# Nanobody mutations at the surface of phosphoglucosamine mutase

The target is phosphoglucosamine mutase from Actinomycetes.

Target sequence: MTVLPQELINVSVADKHAVAQAVSVKQAVADAEAELGERGRVLLRPSGTEQLVRVMVEATTLEAARGTAQRIADIVAKPLS

Starting nanobody, numbered sequentially rather than by an antibody scheme: EVQLVESGGGVVQPGGSLRLSCAASGFTGDFDRMSWVRQAPGKGPEWVSSIFDYFGLTLYADSVKGRFTISRDNSKNTLYLQMNSLRPEDTALYYCARDIEDEDGTSRHYSSQGTLVTVSS

A model of the two together, with the target as the first chain:
């Protein structure tokens, strides 16, 4: 199993179940998927017990993983804008 | 033991339709993300579409948006890609992938061998 560089950010949110339904979040994940192609991936899931959403990005470099993860996390924190 | 086996590829005329299937076996849980990727002759891999289990989110590359539909059947543990209004540029080897995040935050990635789709008049 090959492990790519990855970055995980936990984002506090008002409603963890509503976050992925926001158009801005959907667009941010789609942009990231297109940018990363086969060589990376985005995983987005709510915490089981807390009002958090986990944003994980794998990419070919840690820089790309961090940049993409932070961009998505910023949007997740403000899904209505 | 774990396998992703795809089917449904073939030769079709422009404007036609195909449905690709990707059957998963040997997996003991759900997935976090499943996706379709394609590779045209002489080109690098291109992401086509993804579906996320927990959020019910489906995403498409701009090049296929409106023509392709990703779906799944949990009772058969099978991922589908319905491809309509096919164009010659859709000719590629199509394969599916499955991602799951382990409890420690490490993701595992599995991919299939691929099925060829040829769109030619």
């Amino acid at each position: 199993m090959t492990v790519l560089p990855q970055e995980l950010i936990n984002v506090s949110v008002a409603d963890k179940h509503a976050v992925a339904q926001a158009v801005s979040v959907k667009q941010a994940v789609a942009d990231a998927e297109a940018e990363l192609g086969e060589r990376g991936r985005v995983l987005l899931r709510p915490s089981g017990t807390e009002q958090l959403v986990r944003v994980m990005v794998e990419a070919t470099t840690l820089e790309a993983a961090r940049g993409t993860a932070q961009r998505i996390a910023d949007i997740v924190a403000k899904p209505l804008s | 033991e774990v396998q992703l086996v795809e089917s449904g590829g073939g030769v079709v005329q422009p404007g036609g339709s195909l449905r690709l299937s990707c059957a998963a076996s040997g997996f003991t849980g759900d997935f976090d993300r499943m996706s379709w990727v394609r590779q045209a002759p002489g080109k690098g891999p291109e992401w086509v579409s993804s579906i996320f289990d927990y959020f019910g989110l489906t995403l498409y590359a701009d090049s296929v948006k409106g023509r392709f539909t990703i779906s799944r059947d949990n009772s058969k543990n099978t991922l589908y890609l319905q491809m309509n209004s096919l164009r010659p540029e859709d000719t590629a080897l199509y394969y599916c992938a499955r991602d799951i995040e382990d409890e420690d935050g490490t993701s595992r990635h599995y991919s299939s061998q691929g099925t060829l789709v040829t769109v030619s008049s």

All structures and binding outcomes here are computed predictions, and none has been measured.

## The binder's long loop and neighboring contacts

Binder Thr106 grazes target Gln6. Which way does predicted binding move with isoleucine in its place?

Downward, so the starting design remains the reference, the best design so far. The candidate cannot be placed reliably on the target, and so faint a contact does not explain why.

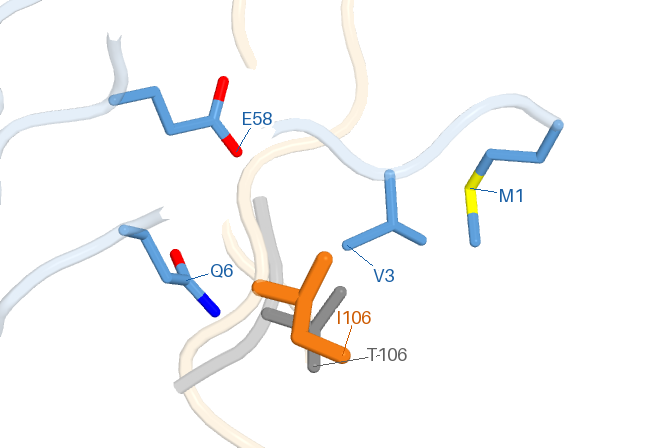
Isoleucine (new, orange) in place of Thr106 (old, gray), overlaid on the earlier pose near target Gln6 and Glu58 (blue). Only one of the repeated predictions is pictured each time, with dashes for its possible hydrogen bonds; the text goes by what most predictions agree on, which may be fewer bonds.

Binder Glu101 forms salt bridges with target Arg45 and Arg54. Arginine in its place: keep or toss?

Toss; predicted binding worsens. No dependable binding position emerges, plausibly because the two target arginines repel a third.

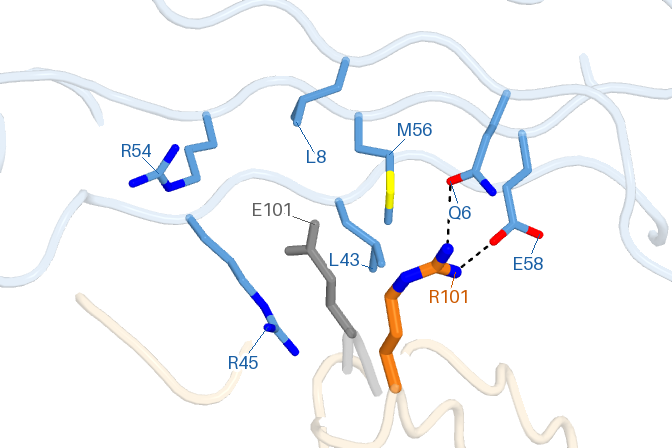
Arginine in place of Glu101, with target Arg45 and Arg54.

Binder Phe52 rests on target Val29, and binder Asp99 pairs with target Arg41. How does predicted affinity change with methionine in place of Phe52 and serine in place of Asp99?

It falls, and the pose is uncertain. Losing either the ring or the salt bridge could be responsible.

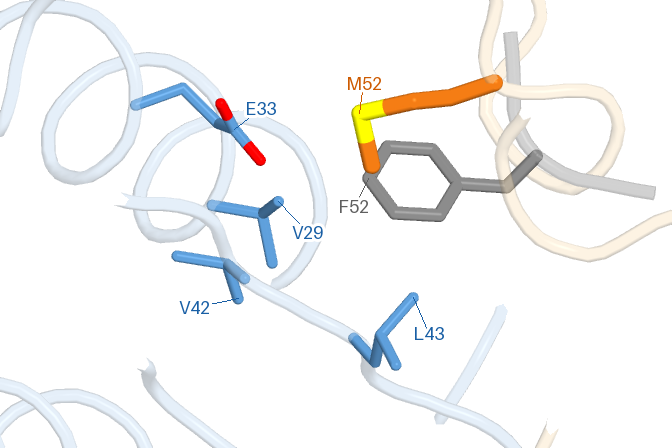
Methionine in place of Phe52, with target Val29 and Glu33.

Binder Ile100 makes no lasting target contact. Is serine in its place a good or bad idea?

Good; predicted affinity rises, and this becomes the reference. Serine makes no lasting contact either, so any effect is probably indirect. Binder Tyr54 gains a hydrogen bond to the target's Lys16 backbone and contact with its Ala20, while binder Phe55 leaves target Leu44 and Arg45.

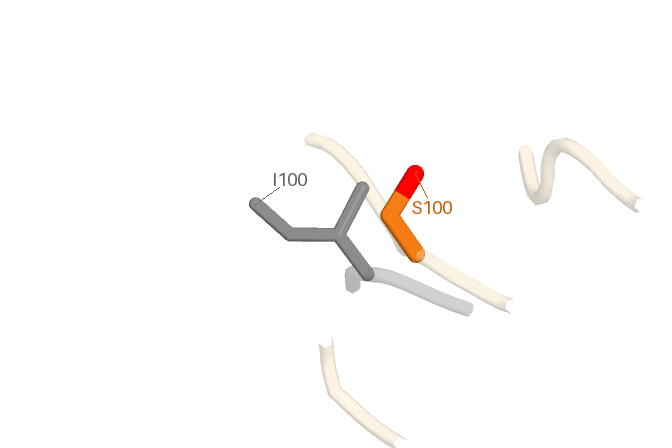
Serine in place of Ile100, with no target residue close enough to draw.

## The target's helices and adjoining strand

Binder Phe55 touches target His17 and Ala20, and binder Leu59 touches target Lys26, Val29 and Ala30. Do leucine in place of Phe55 and valine in place of Leu59 enhance predicted affinity?

Yes, greatly, and both carry forward. Leu55 meets target Val29 and Leu44, with a backbone hydrogen bond to Lys26, while Val59 lies against target Ala30 and Glu33. The smaller side chains may fit the helix better, though neither earns the credit alone.

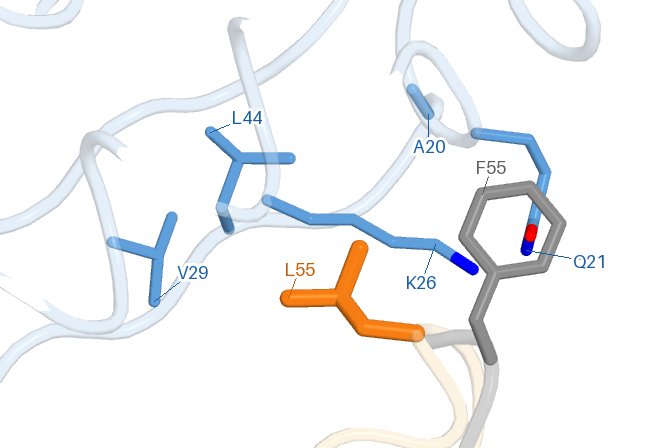
Leucine in place of Phe55, with the old binder overlaid on the new pose near target Lys26, Val29 and Leu44.

Binder Tyr54 hydrogen-bonds with target His17 and Gln21 and touches Ala20 and Pro46. Where does predicted binding go with leucine in its place?

Sharply downward. Leucine still reaches target Ala20 and Pro46 and adds Arg45, but the hydrogen bonds disappear. This site seems to prefer a broad aromatic ring.

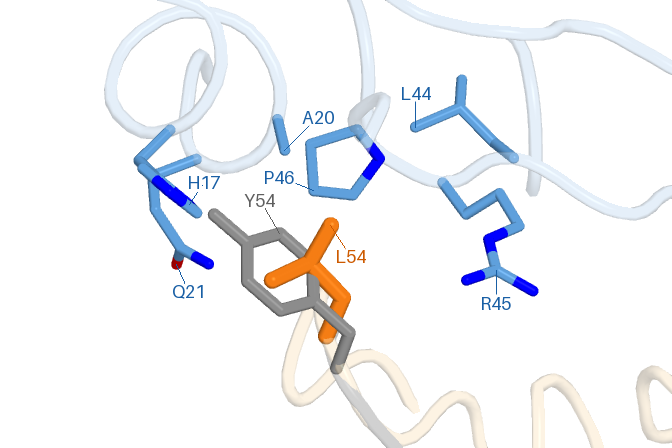
Leucine in place of Tyr54, with target His17, Ala20 and Pro46.

Binder Asp32 forms a salt bridge with target Arg45. Tryptophan in its place: keep or toss?

Toss; modelled binding weakens. Tryptophan leans on target Leu43, which apparently does not repay the lost charge pair.

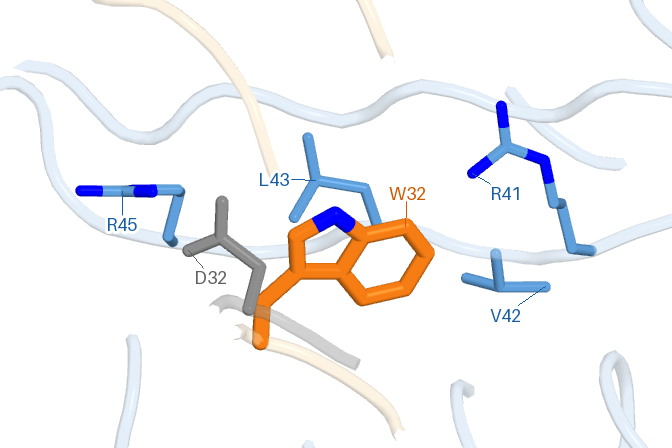
Tryptophan in place of Asp32, with target Leu43 and Arg45.

Binder Val59 sits against target Ala30 and Glu33. What happens to predicted affinity with methionine in its place?

It falls steeply, and the binder has no reliable placement. A long side chain may crowd the helix.

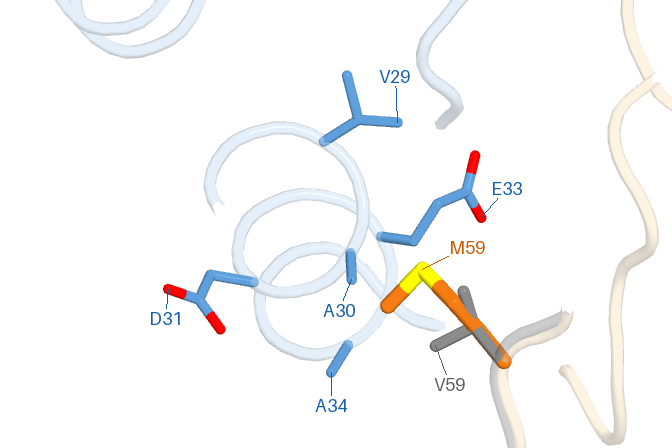
Methionine in place of Val59, overlaid on the earlier pose near target Ala30 and Glu33.

Binder Arg33 forms a salt bridge with target Glu33 and lies along target Arg41 and Leu43. Is glutamate in place of Arg33 a good or bad idea?

Bad; predicted binding drops greatly. The pose is unresolved, plausibly because two negative charges would now face each other.

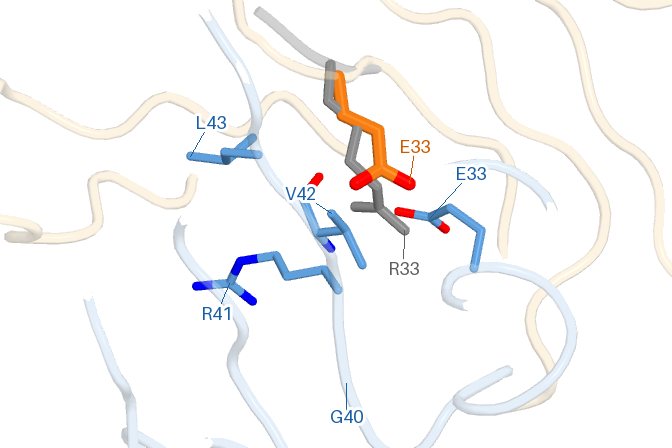
Glutamate in place of binder Arg33, overlaid on the earlier pose near target Glu33 and Arg41.

Binder Phe52 contacts target Val29 and Glu33, and binder Leu57 contacts target Val29 and Ala30. With histidine in place of Phe52 and tyrosine in place of Leu57, is predicted affinity enhanced?

No, diminished. His52 keeps its contacts and adds a hydrogen bond to target Glu33, while Tyr57 meets target Lys26 and Ala30. Binder Tyr54 also changes partners, so the contacts offer no single cause.

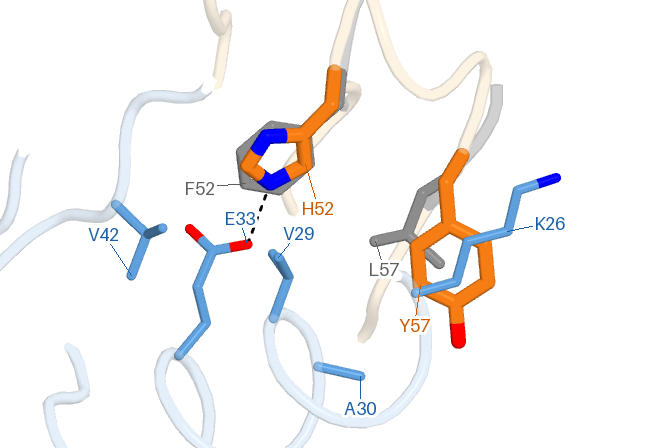
Histidine in place of Phe52 and tyrosine in place of Leu57, with target Lys26, Val29 and Glu33.

## Across the target's sheet and helices

Binder Ser107 brushes target Gln6, Leu43 and Met56. Which way does predicted binding move with alanine in its place?

It stays about flat, and the reference stands. Alanine still skims target Leu43 and Met56, suggesting the hydroxyl contributes little here.

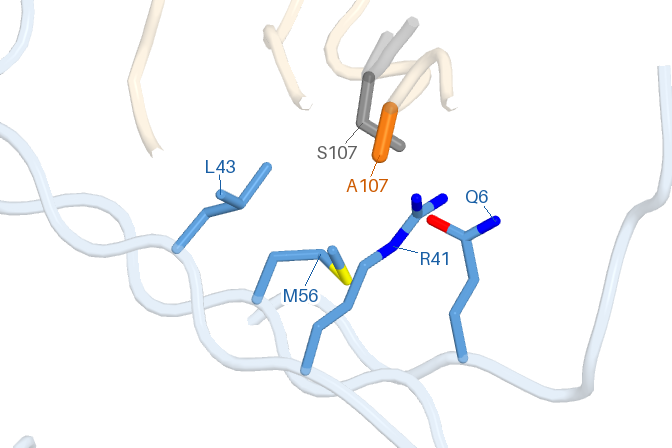
Alanine in place of Ser107, with target Gln6, Leu43 and Met56.

Histidine in place of binder Val59, which touches target Ala30 and Glu33: keep or toss?

Toss; predicted binding is far worse, with no trustworthy pose. As with methionine, bulk beside the helix is a likely problem.

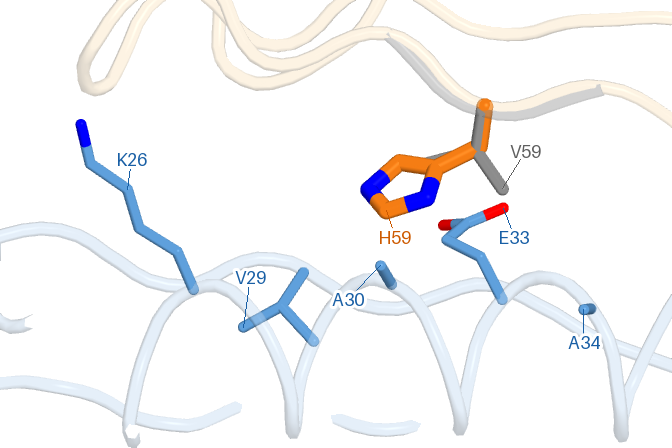
Histidine in place of Val59, overlaid on the earlier pose near target Ala30 and Glu33.

Binder Phe52 touches target Val29 and Glu33, while binder Tyr54 touches target His17, Ala20, Gln21 and Pro46. How does predicted affinity respond to serine in place of Phe52 and phenylalanine in place of Tyr54?

It falls. Phe54 settles among target Val19, Ala20, Leu44, Pro46 and Val53, but Ser52 holds no stable contact. Lost packing at 52 is a plausible cause, though the mutations are not separated.

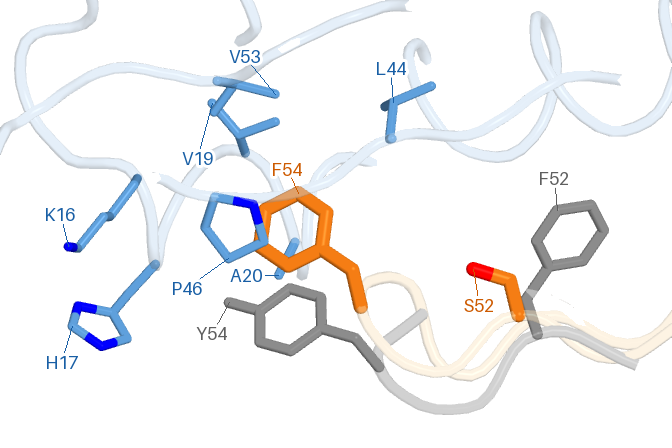
Phenylalanine in place of Tyr54 and serine in place of Phe52, with target Val19, Leu44 and Pro46.

Is asparagine in place of binder Arg33, the salt-bridge partner of target Glu33, a good or bad idea?

Bad; predicted binding drops. Asparagine hydrogen-bonds to the target's Val42 backbone and touches its Leu43, which probably cannot replace the charge pair.

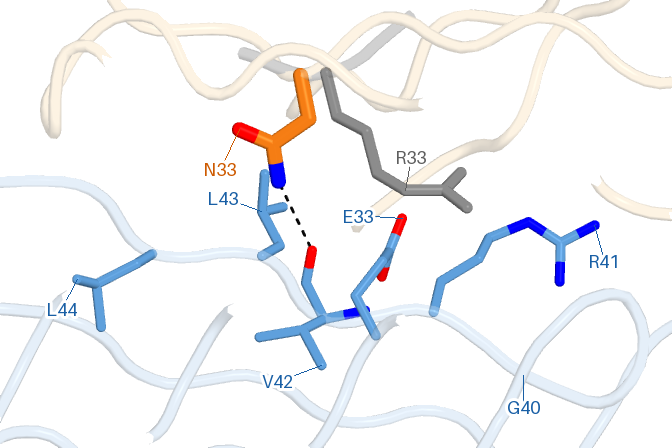
Asparagine in place of binder Arg33, with target Glu33, Val42 and Leu43.

Binder Arg33 pairs with target Glu33, and binder Leu57 covers target Val29 and Ala30. Do lysine in place of Arg33 and threonine in place of Leu57 enhance predicted affinity?

No, it is greatly diminished, and the pose is uncertain. Lysine keeps the charge, so arginine's shape, leucine's nonpolar surface or both may matter.

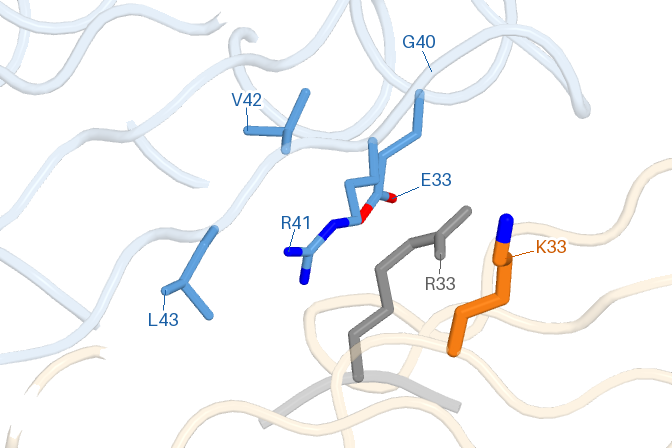
Lysine in place of binder Arg33, with target Glu33, Arg41 and Leu43.

Binder Asp99 pairs with target Arg41, and binder Glu101 lies against target Arg45 and Arg54. Where does predicted binding go with tyrosine in place of Asp99 and aspartate in place of Glu101?

Downward. Tyr99 contacts target Arg41, Leu43 and Met56 and hydrogen-bonds to Glu58, while Asp101 forms a salt bridge with target Arg45. Both candidates lacking Asp99 fare worse, hinting that its charge matters, but each carries a second mutation.

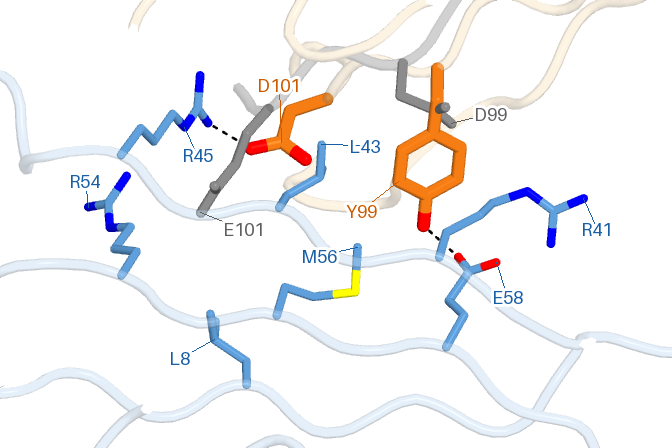
Aspartate in place of Glu101 and tyrosine in place of Asp99, with target Arg41, Arg45 and Glu58.

Binder Asp102 has no consistent target partner. Threonine in its place: keep or toss?

Either; predicted binding is about the same, and the reference keeps aspartate. Threonine only grazes target Arg45 and Arg54, suggesting a peripheral position.

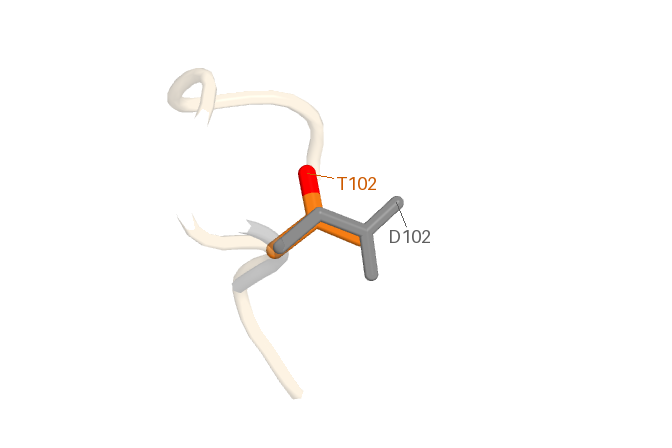
Threonine in place of Asp102, with no target residue close enough to draw.

What happens to predicted affinity with threonine in place of binder Val59, which rests on target Ala30 and Glu33?

It rises, and this candidate becomes the reference. Threonine keeps both contacts and adds a hydrogen bond to target Glu33. It probably benefits from offering a hydroxyl within valine's compact shape.

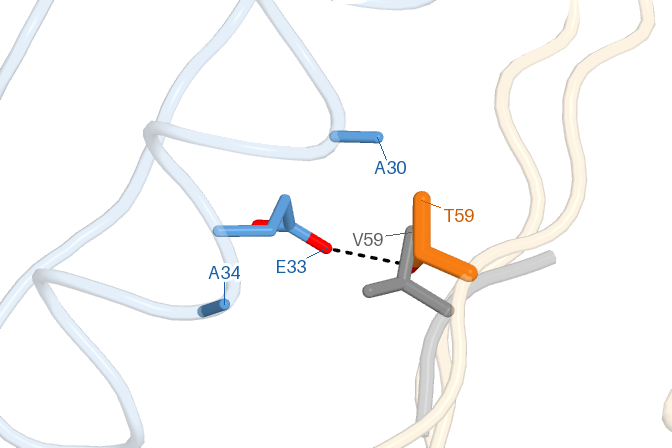
Threonine in place of Val59, with target Ala30, Glu33 and Ala34.

Binder Gly56 has no lasting contact, while binder Glu101 touches target Arg45 and makes a backbone hydrogen bond to it. Are aspartate in place of Gly56 and leucine in place of Glu101 a good or bad idea?

Good; predicted affinity rises, and both are kept. Leu101 retains those interactions and adds target Leu43 and Met56, while Asp56 just reaches target Lys26. Nonpolar packing on the sheet may explain the gain, but neither mutation is tested alone.

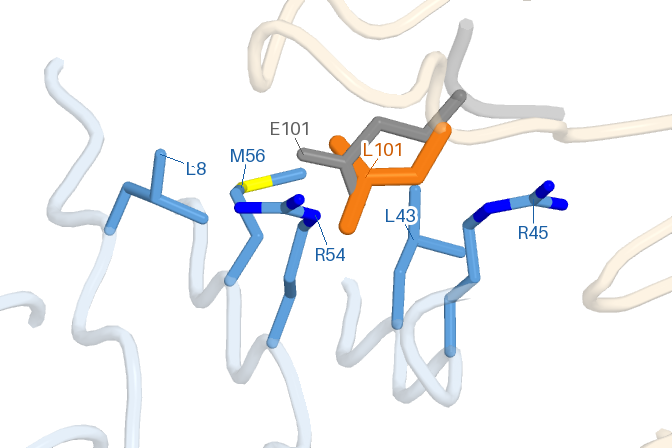
Leucine in place of Glu101, with target Leu43, Arg45 and Met56.

## The whole interface

The best design combines Leu55, Asp56, Thr59, Ser100 and Leu101. It is predicted to bind far better than the start, with a confidently modelled interface.

Final sequence: EVQLVESGGGVVQPGGSLRLSCAASGFTGDFDRMSWVRQAPGKGPEWVSSIFDYLDLTTYADSVKGRFTISRDNSKNTLYLQMNSLRPEDTALYYCARDSLDEDGTSRHYSSQGTLVTVSS

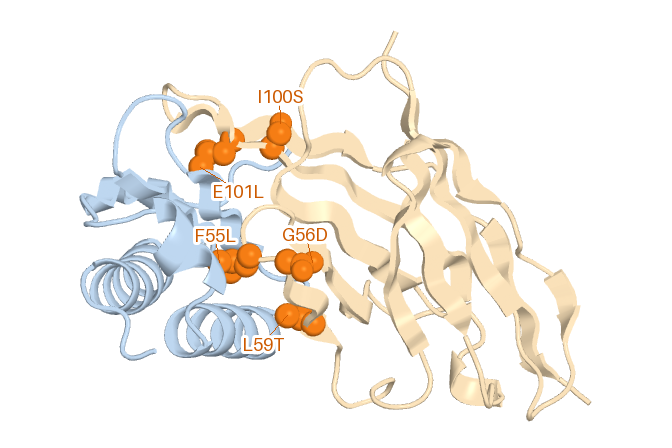
The final complex, with the target pale blue, the binder pale orange and side chains that differ from the start as orange spheres.

Along the target's helices, the predictions favor aromatic rings at binder positions 52 and 54 and leucines at 55 and 57, although much of that evidence comes from paired mutations. Target Glu33 is best served by arginine at binder position 33 and a compact hydrogen-bond donor, threonine, at 59.

On the sheet, they favor binder Asp32 opposite target Arg45 and probably binder Asp99 opposite target Arg41. Leucine at binder position 101 appears to suit target Leu43 and Met56, and serine is preferred to isoleucine at 100. Binder positions 102 and 107 tolerate the changes tried.

In the binder, the predictions argue against methionine or histidine at 59, glutamate or asparagine at 33, tryptophan at 32, leucine at 54, arginine at 101 and isoleucine at 106.